# Tuning a nanobody against a Thermoprotei SHSP domain

The target was a small heat shock protein (SHSP) domain-containing protein from Thermoprotei, and the sequence used may represent just one domain of it.

Target sequence: MEGLSPIYKWTKPLSYDMVYRGFNKARIVVFAEALDENNYKVVAREKDLLIYGYDELSNETYYLKIKLWFKIKKVEKVLKNGILTLNVKGKRFWIF

Starting nanobody: QVQLQESGGGLVQAGGSLRLSCAASGTGRIFEVMGWYRQAPGKEREFVAAISIGGRAGYADSVKGRFTISRDNAKNTVYLQMNSLKPEDTAVYYCAVFDFDDDDFVPTIYWGQGTQVTVSS

Co-folded model of the target and the binder:
């Protein structure tokens, strides 16, 4: 958590939607038209997923923090046509 | 085979309104994202608006406050209400849908053939 707040002074939040896929998976759609495909980061820390990026055209920083109900083990990502899609996976569960 | 049917384009005076529709057929799947892109002559295709399956929407800054995207999941259809139209909104508008496998993070994107929107002074 520490070190996330002061990344950039004038961060702009990104809009998103999230759908859980069972107990240990989530799919996240971020409306990321402002992000550069080559200049953004997705970082997972415990249950926190952080997306941030710099838009050279507007000289603005974009930041989004998403809290999941499970500890994050893997994140798969693709940014295409202004849509950032994330598949977030936690520890596998046994059905007992 | 996924097919997209766009409608609602046309000629309108500046300050006017148009409503675009795009119906998806050939699949029983509901798309995670449906959206609108546009391309003016000599320019690259640009994002206009998109809406998630849960109803969350994102807009390009140039259309925010004037355009509203919505979807009807039962009809597998996306709409773009365009108000306060300006000559710079003149473009071919393309419908796009993002189709994901349940376990795949890379979407297949299907595009419509486009509908012309022309805004006169």
């Amino acid at each position: 958590m520490e070190g996330l707040s002061p990344i950039y002074k004038w961060t702009k939040p990104l809009s998103y939607d999230m759908v859980y896929r069972g107990f240990n998976k989530a799919r996240i759609v971020v409306f990321a038209e402002a992000l550069d495909e080559n200049n953004y980061k997705v970082v997972a820390r415990e249950k926190d997923l952080l997306i941030y990026g710099y838009d050279e055209l507007s000289n603005e920083t974009y930041y989004l923090k998403i809290k999941l109900w499970f500890k994050i083990k893997k994140v798969e990502k693709v940014l295409k046509n202004g849509i950032l899609t994330l598949n977030v996976k936690g520890k596998r569960f046994w059905i007992f | 085979q996924v097919q997209l049917q766009e409608s609602g384009g046309g000629l309108v005076q500046a300050g006017g309104s148009l409503r675009l529709s795009c119906a998806a057929s050939g699949t029983g799947r509901i798309f995670e994202v449906m959206g609108w892109y546009r391309q003016a002559p000599g320019k690259e295709r640009e994002f206009v608006a998109a809406i998630s399956i849960g109803g969350r929407a994102g807009y390009a800054d140039s259309v925010k406050g004037r355009f509203t995207i919505s979807r009807d999941n039962a009809k597998n259809t996306v709409y773009l209400q365009m108000n306060s139209l300006k000559p710079e909104d003149t473009a071919v508008y393309y419908c796009a849908v993002f189709d994901f496998d349940d376990d795949d993070f890379v979407p297949t994107i299907y595009w419509g053939q486009g509908t012309q929107v022309t805004v006169s002074s």

The site lay mostly on strands. It combined hydrophobic side chains (V29, F31, V78, I83) with a basic group (R21, K25, R27) and polar residues such as D17, N81, T85 and N87. Numbering runs sequentially along each chain and follows no antibody scheme.

At the start, the binder's CDR1 met target R21, R27, V29 and I83, while CDR2 met Y16, D17 and F31. CDR3 reached R27 and the stretch from E76 to N87, and the framework touched E33 and N81. All structures and changes in binding here came from computation, not measurement. Each step mutated the working design, meaning the best one so far.

## 1. A50E, G54N and D101W

Introducing A50E, G54N and D101W was predicted to lower binding sharply. Binder A50 had rested against target F31, G54 had made a backbone hydrogen bond to D17, and D101 had grazed R27. The variant could not be placed reliably. A charge beside the F31 ring may have been costly, but no mutation was tested alone.

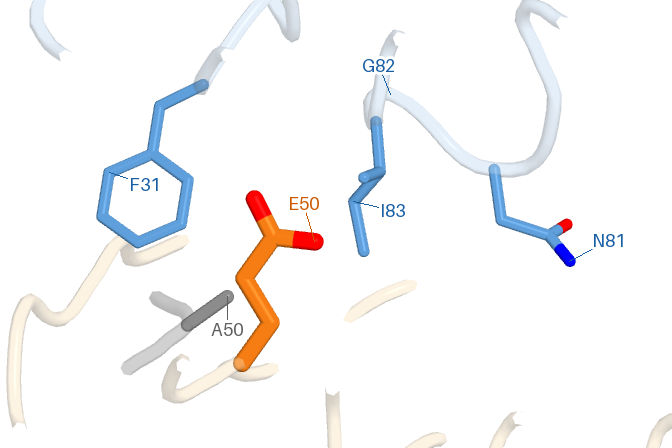
A50E near target F31, N81 and I83, with the old side chain gray, the new one orange and target residues blue. In every panel, a dashed line is a polar contact in that particular model; a bond that most other predictions lack is treated as absent in the text.

## 2. I53T and G58T

The I53T and G58T variant engaged the target far less strongly in the model than the working design did. Binder I53 had made no lasting contact, and G58 had only brushed target F31. No dependable complex emerged, and these sparse contacts did not explain why.

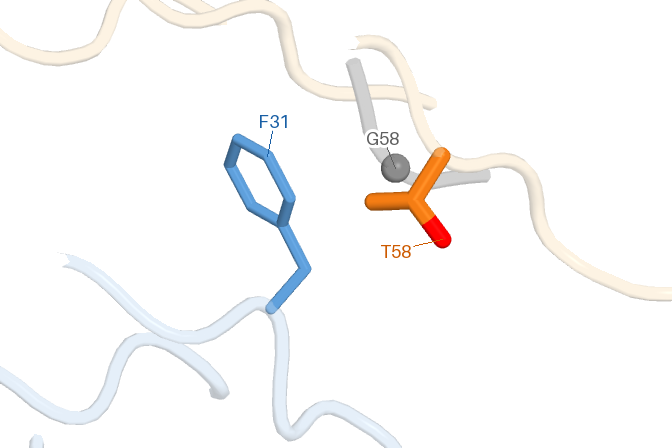
G58T beside target F31.

## 3. S52L and F105I

With S52L and F105I, predicted engagement faded. Binder L52 touched target D17, V29 and F31 but lost serine's hydrogen bond to D17. I105 kept the old ring's partners and added target T85 and L86. Despite new hydrogen bonds elsewhere, leaving the D17 carboxylate beside a hydrocarbon may have outweighed the gains.

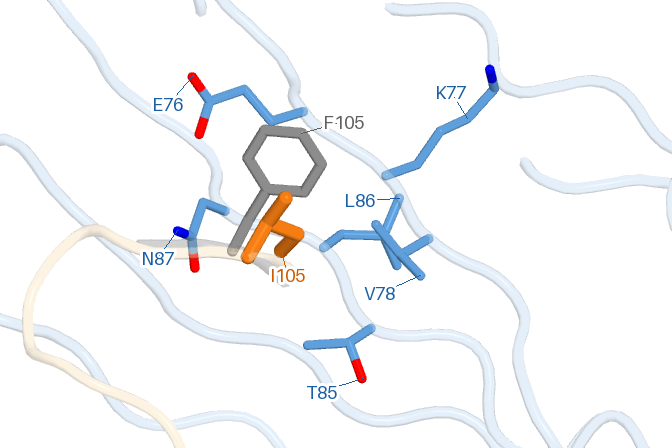
F105I among target E76, V78, T85 and N87.

## 4. V33Y, S52H and D104L

Introducing V33Y, S52H and D104L greatly lowered computed binding and left no trustworthy arrangement. Binder V33 had nestled against target V29 and I83, S52 had bonded to D17, and D104 had skimmed R27. Rings replacing the small side chains plausibly crowded the interface.

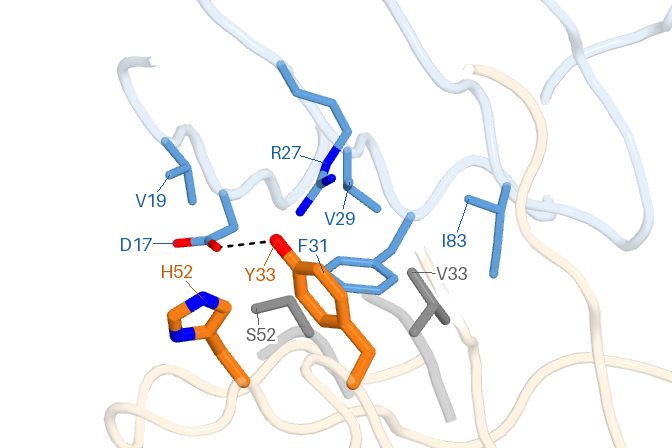
V33Y and S52H near target D17, V29, F31 and I83.

## 5. S52N and P107D

The S52N and P107D variant was predicted to engage far less strongly, and its placement was uncertain. Asparagine can form hydrogen bonds, but its longer reach may not have suited target D17. At binder position 107, a charge also replaced a rigid proline that had lightly touched target V78. The starting nanobody remained the working design.

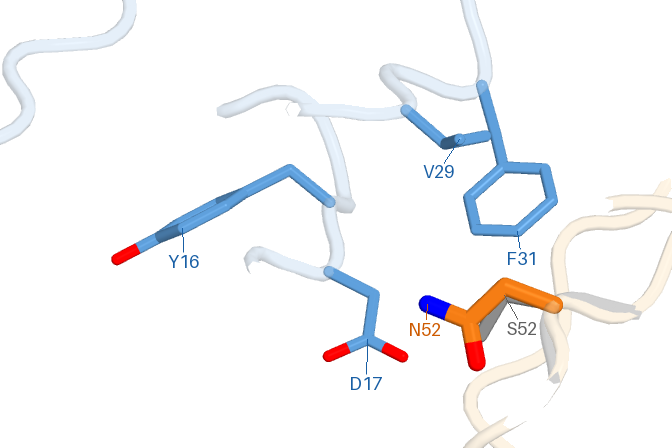
S52N laid onto the earlier design's pose, near target Y16, D17, V29 and F31.

## 6. A57S and F105Y

With A57S and F105Y, predicted engagement intensified, and both were carried forward. Binder A57 had only brushed target S15 and F31, whereas S57 made a backbone hydrogen bond to S15. Y105 kept phenylalanine's contacts with target E76, K77, V78 and N87, a largely polar patch that may have suited its hydroxyl. Binder R56 also gained contact with F31, and D103 a backbone bond to N87. Neither mutation could be credited alone.

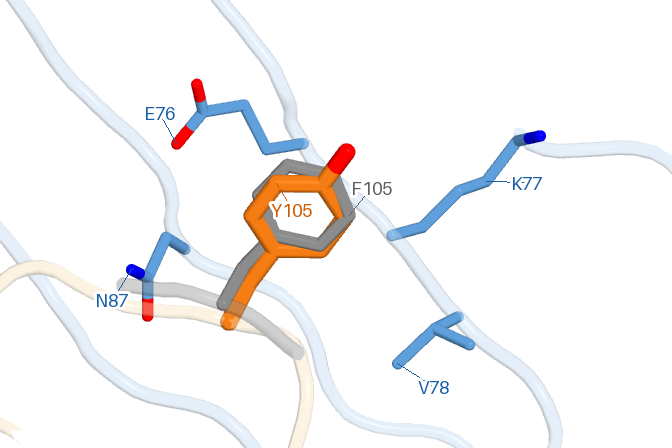
F105Y against target E76, K77, V78 and N87.

## 7. Y105H and I109N

Introducing Y105H and I109N lowered predicted binding. Binder H105 retained only a faint touch on target N87, while N109 traded isoleucine's contact with K80 for a hydrogen bond to N81. The loop gained contacts at target V78 and K80 but lost bonds from binder D102 and D103 to R27, K25 and N87, suggesting an unfavorable shift of CDR3.

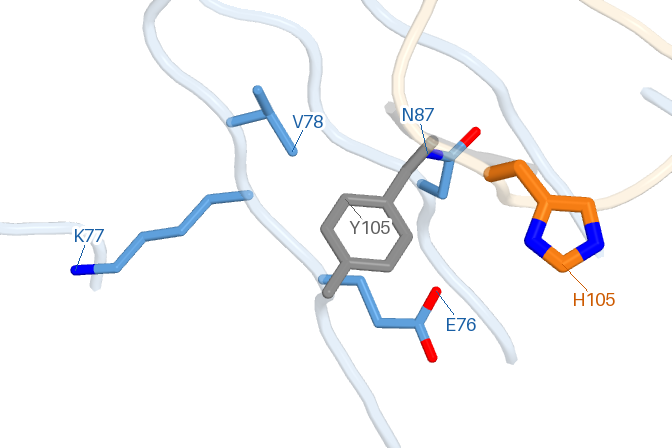
Y105H beside target E76, K77, V78 and N87.

## 8. D102I, Y105F and P107S

The D102I, Y105F and P107S variant engaged far less strongly in the model, with no convincing bound arrangement. Binder D102 had made backbone bonds to target R21 and R27, and P107 had leaned on K80. Phenylalanine at 105 had already fitted the starting design, so suspicion fell more on the lost charge or the lost proline rigidity.

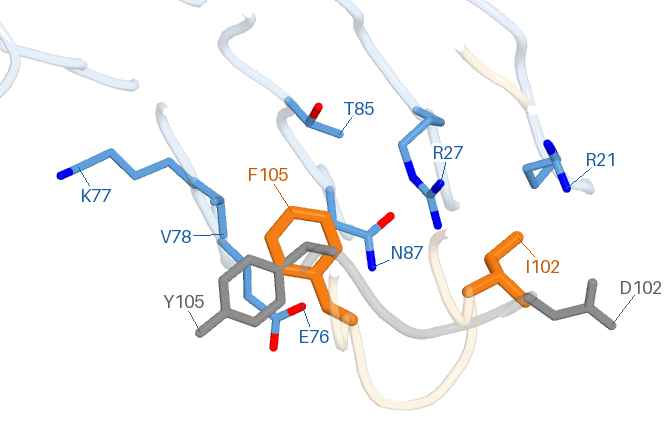
Y105F and D102I with target R21, R27, V78 and N87.

## 9. I51V, Y105W and V106M

With I51V, Y105W and V106M, computed engagement weakened. Binder positions 51 and 106 stayed marginal, near target F31 and V78 respectively. W105 held none of tyrosine's contacts steadily, and binder D101 to D103 lost bonds to target R27 and K25. Tryptophan may have been too bulky to settle there.

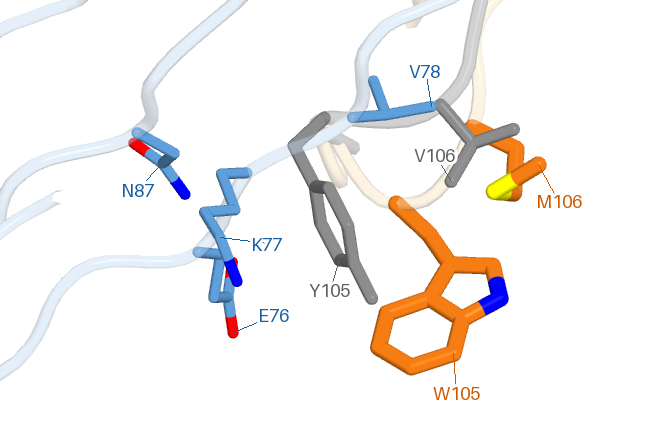
Y105W and V106M near target E76, K77, V78 and N87.

## 10. E32R and Y105P

Introducing E32R and Y105P cut predicted binding severely, and the complex could not be modelled with confidence. Binder E32 had formed a salt bridge with target R27, so arginine may have turned attraction into repulsion. Proline also removed the aromatic ring lying against target V78 and its neighbors, an effect this step could not separate.

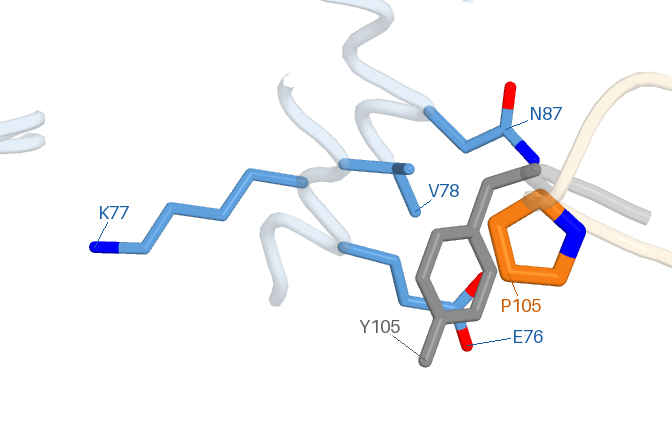
Y105P beside target E76, K77, V78 and N87.

## 11. A50Y and V106F

The A50Y and V106F variant was predicted to engage far less strongly and found no reliable placement. Binder A50 had sat directly against target F31, where there was perhaps little room for a tyrosine. V106 had only grazed target V78, although added bulk there could also have mattered.

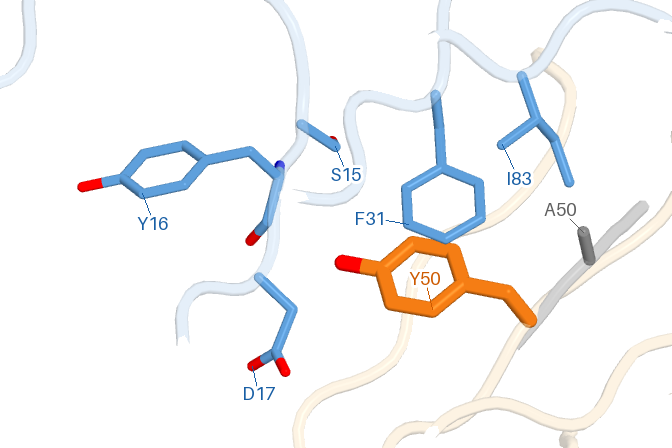
A50Y near target D17, F31 and I83.

## 12. G54I, S57Y and F100L

With G54I, S57Y and F100L, predicted engagement fell steeply. Binder Y57 preserved the backbone bond to target S15, and L100 still lay against R27 and T85. I54 touched target D17 but lost glycine's backbone bond to it. Glycine permits backbone shapes that other residues resist, which may have been important here.

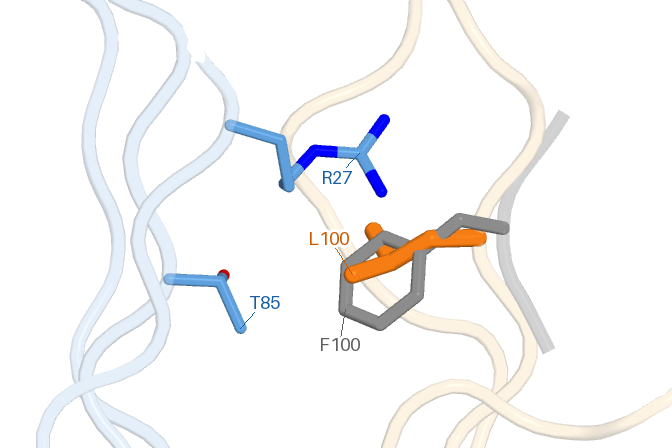
F100L against target R27 and T85.

## 13. R56Y and F100Y

Introducing R56Y and F100Y raised predicted binding, and both joined the working design. Binder Y56 kept arginine's contacts with target Y16 and D17 but gave up F31. Y100 stayed against target R27 and T85 and added a hydrogen bond to T85. Gaining a hydroxyl while keeping the ring was a plausible benefit, though its share was not isolated.

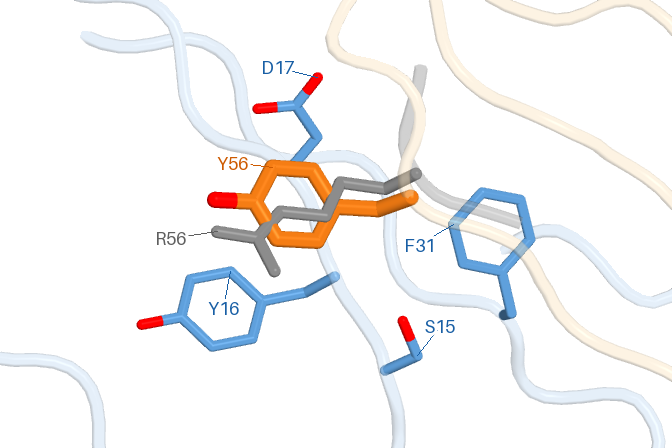
R56Y near target S15, Y16, D17 and F31.

## 14. Y100E and Y105S

The Y100E and Y105S variant engaged far less strongly in the model, and its position was unresolved. The binder lost the ring that had covered target R27 and T85 together with the one beside E76, K77, V78 and N87. Any attraction between glutamate and R27 apparently failed to compensate.

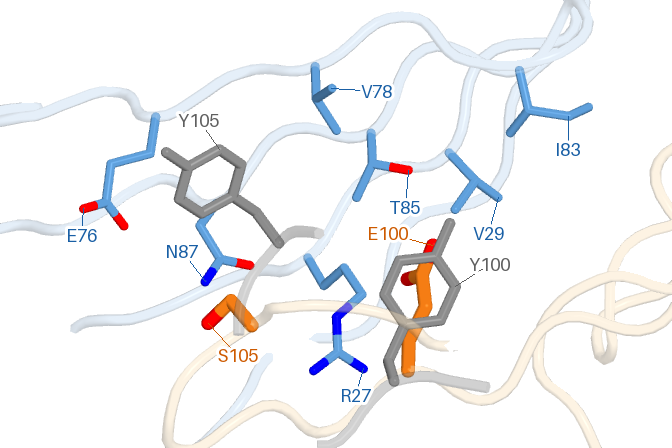
Y105S and Y100E laid onto the earlier design's pose, near target R27, V78, T85 and N87.

## 15. D104T and P107Q

With D104T and P107Q, computed engagement dropped sharply. Binder T104 lost aspartate's backbone bond to target R27, and Q107 only skimmed K80, where proline had rested. New salt bridges formed elsewhere, but binder D101 and D102 lost their backbone bonds to the target arginines. Loop shape may have mattered more than extra charge pairing.

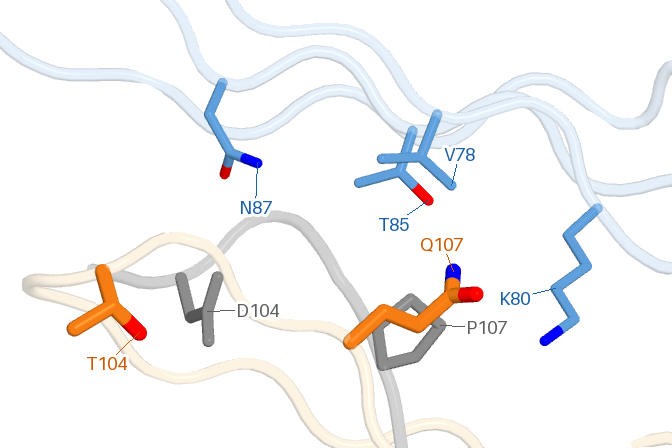
P107Q and D104T with target V78, K80, T85 and N87.

## 16. E32L, Y105P and V106T

Introducing E32L, Y105P and V106T raised predicted binding, and all three were kept. Binder L32 gave up the salt bridge but stayed against target R27 and reached hydrophobic V29. P105 retained target E76, V78 and N87, T106 remained peripheral, and I109 gained contact with N81. Because Y105P was tolerated here, E32R became the likelier cause of the loss in step 10.

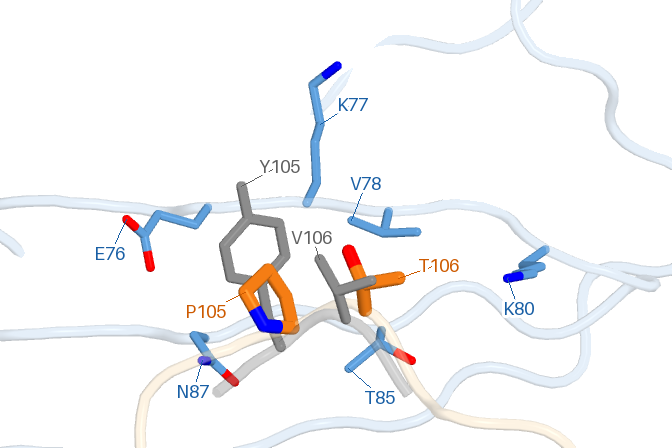
Y105P and V106T near target E76, V78, K80 and N87.

## 17. G54P and D103Y

The G54P and D103Y variant was predicted to engage far less strongly. Binder P54, lacking an amide hydrogen, touched target D17 without glycine's backbone bond. Y103 kept the backbone bond to target N87 but lost aspartate's salt bridges to R21 and K25. Either loss could have contributed.

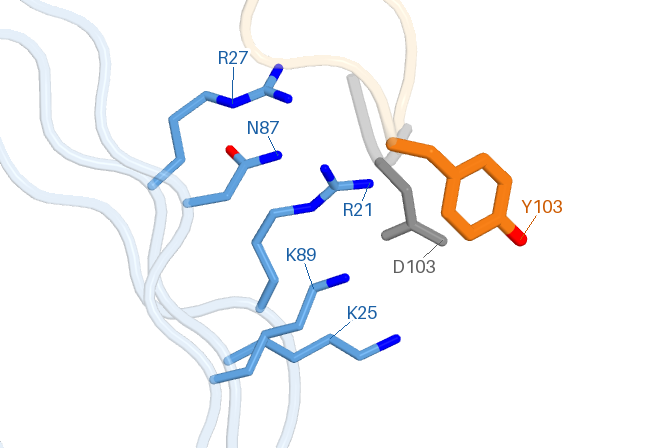
D103Y among target R21, K25, R27 and N87.

## 18. Y56R, S57T and P105T

With Y56R, S57T and P105T, predicted engagement remained about steady, and the working design was retained. Binder R56 regained target F31, T57 kept the backbone bond to S15, and T105 added hydrogen bonds to E76 and N87. These gains may have been offset as binder D102 lost its salt bridge to R21 and P107 its contact with K80.

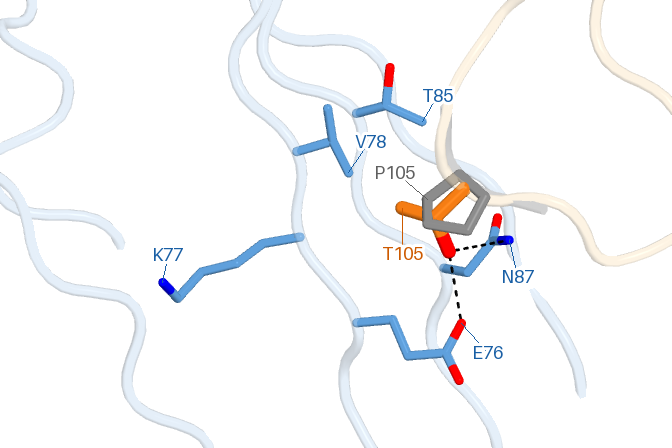
P105T beside target E76, V78, T85 and N87.

## 19. L32Y and G54P

Introducing L32Y and G54P lowered predicted binding. Binder Y32 kept target R27 and V29 and added a hydrogen bond to D17, but P54 again forfeited the backbone bond to that aspartate. Binder V33 and S52 also slipped from I83 and F31 respectively, suggesting a poorer fit.

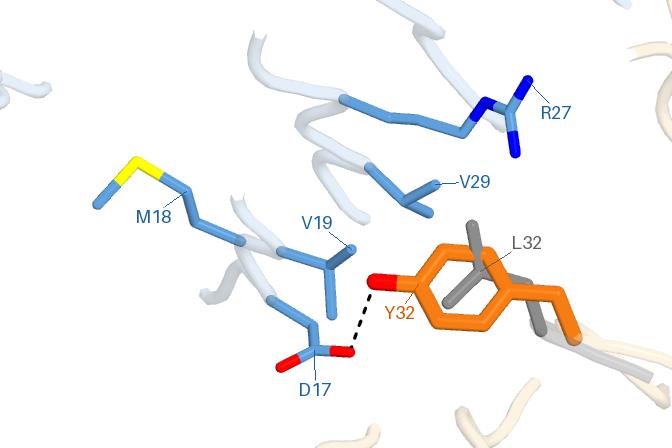
L32Y near target D17, V19, R27 and V29.

## The best design and what the target favors

The design from step 16 was the best overall, with far stronger predicted binding than the start and a confidently modelled interface. It carried E32L, R56Y, A57S, F100Y, F105P and V106T.

Final nanobody: QVQLQESGGGLVQAGGSLRLSCAASGTGRIFLVMGWYRQAPGKEREFVAAISIGGYSGYADSVKGRFTISRDNAKNTVYLQMNSLKPEDTAVYYCAVFDYDDDDPTPTIYWGQGTQVTVSS

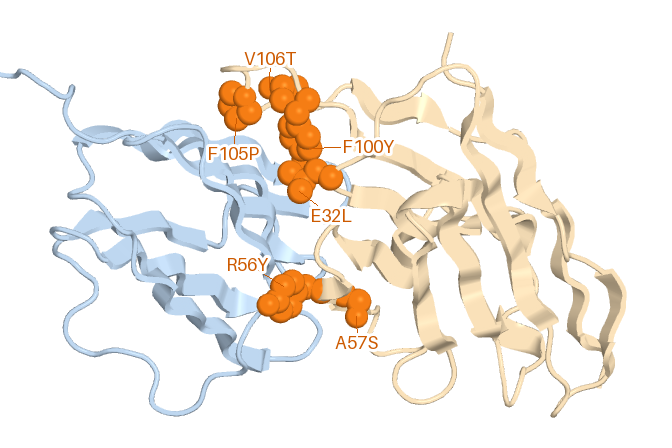
The final complex, with the target pale blue, the binder pale orange and side chains that differ from the start as orange spheres.

Over target V29, F31 and I83, the predictions favored a close nonpolar fit from binder L32, V33, A50 and F98. Beside target D17 they favored small hydrogen-bonding residues, S52 and G54, and every variant that altered either fared worse. Nearby, binder Y56 covered target Y16, and S57 bonded through the backbone to S15.

In CDR3, the predictions favored tyrosine at 100 against target R27 and T85, the aspartates at 101 to 104 near R21, K25 and R27, and proline at 107 against K80. Binder position 105 was more permissive: tyrosine, proline and threonine all appeared in competitive designs, whereas histidine and tryptophan lost contact.

The predictions argued against positive charge at binder position 32, added bulk at 33, 50, 52 or 54, and changes that disturbed the acidic loop's backbone bonds. Since mutations always came in groups, each of these preferences remains an inference.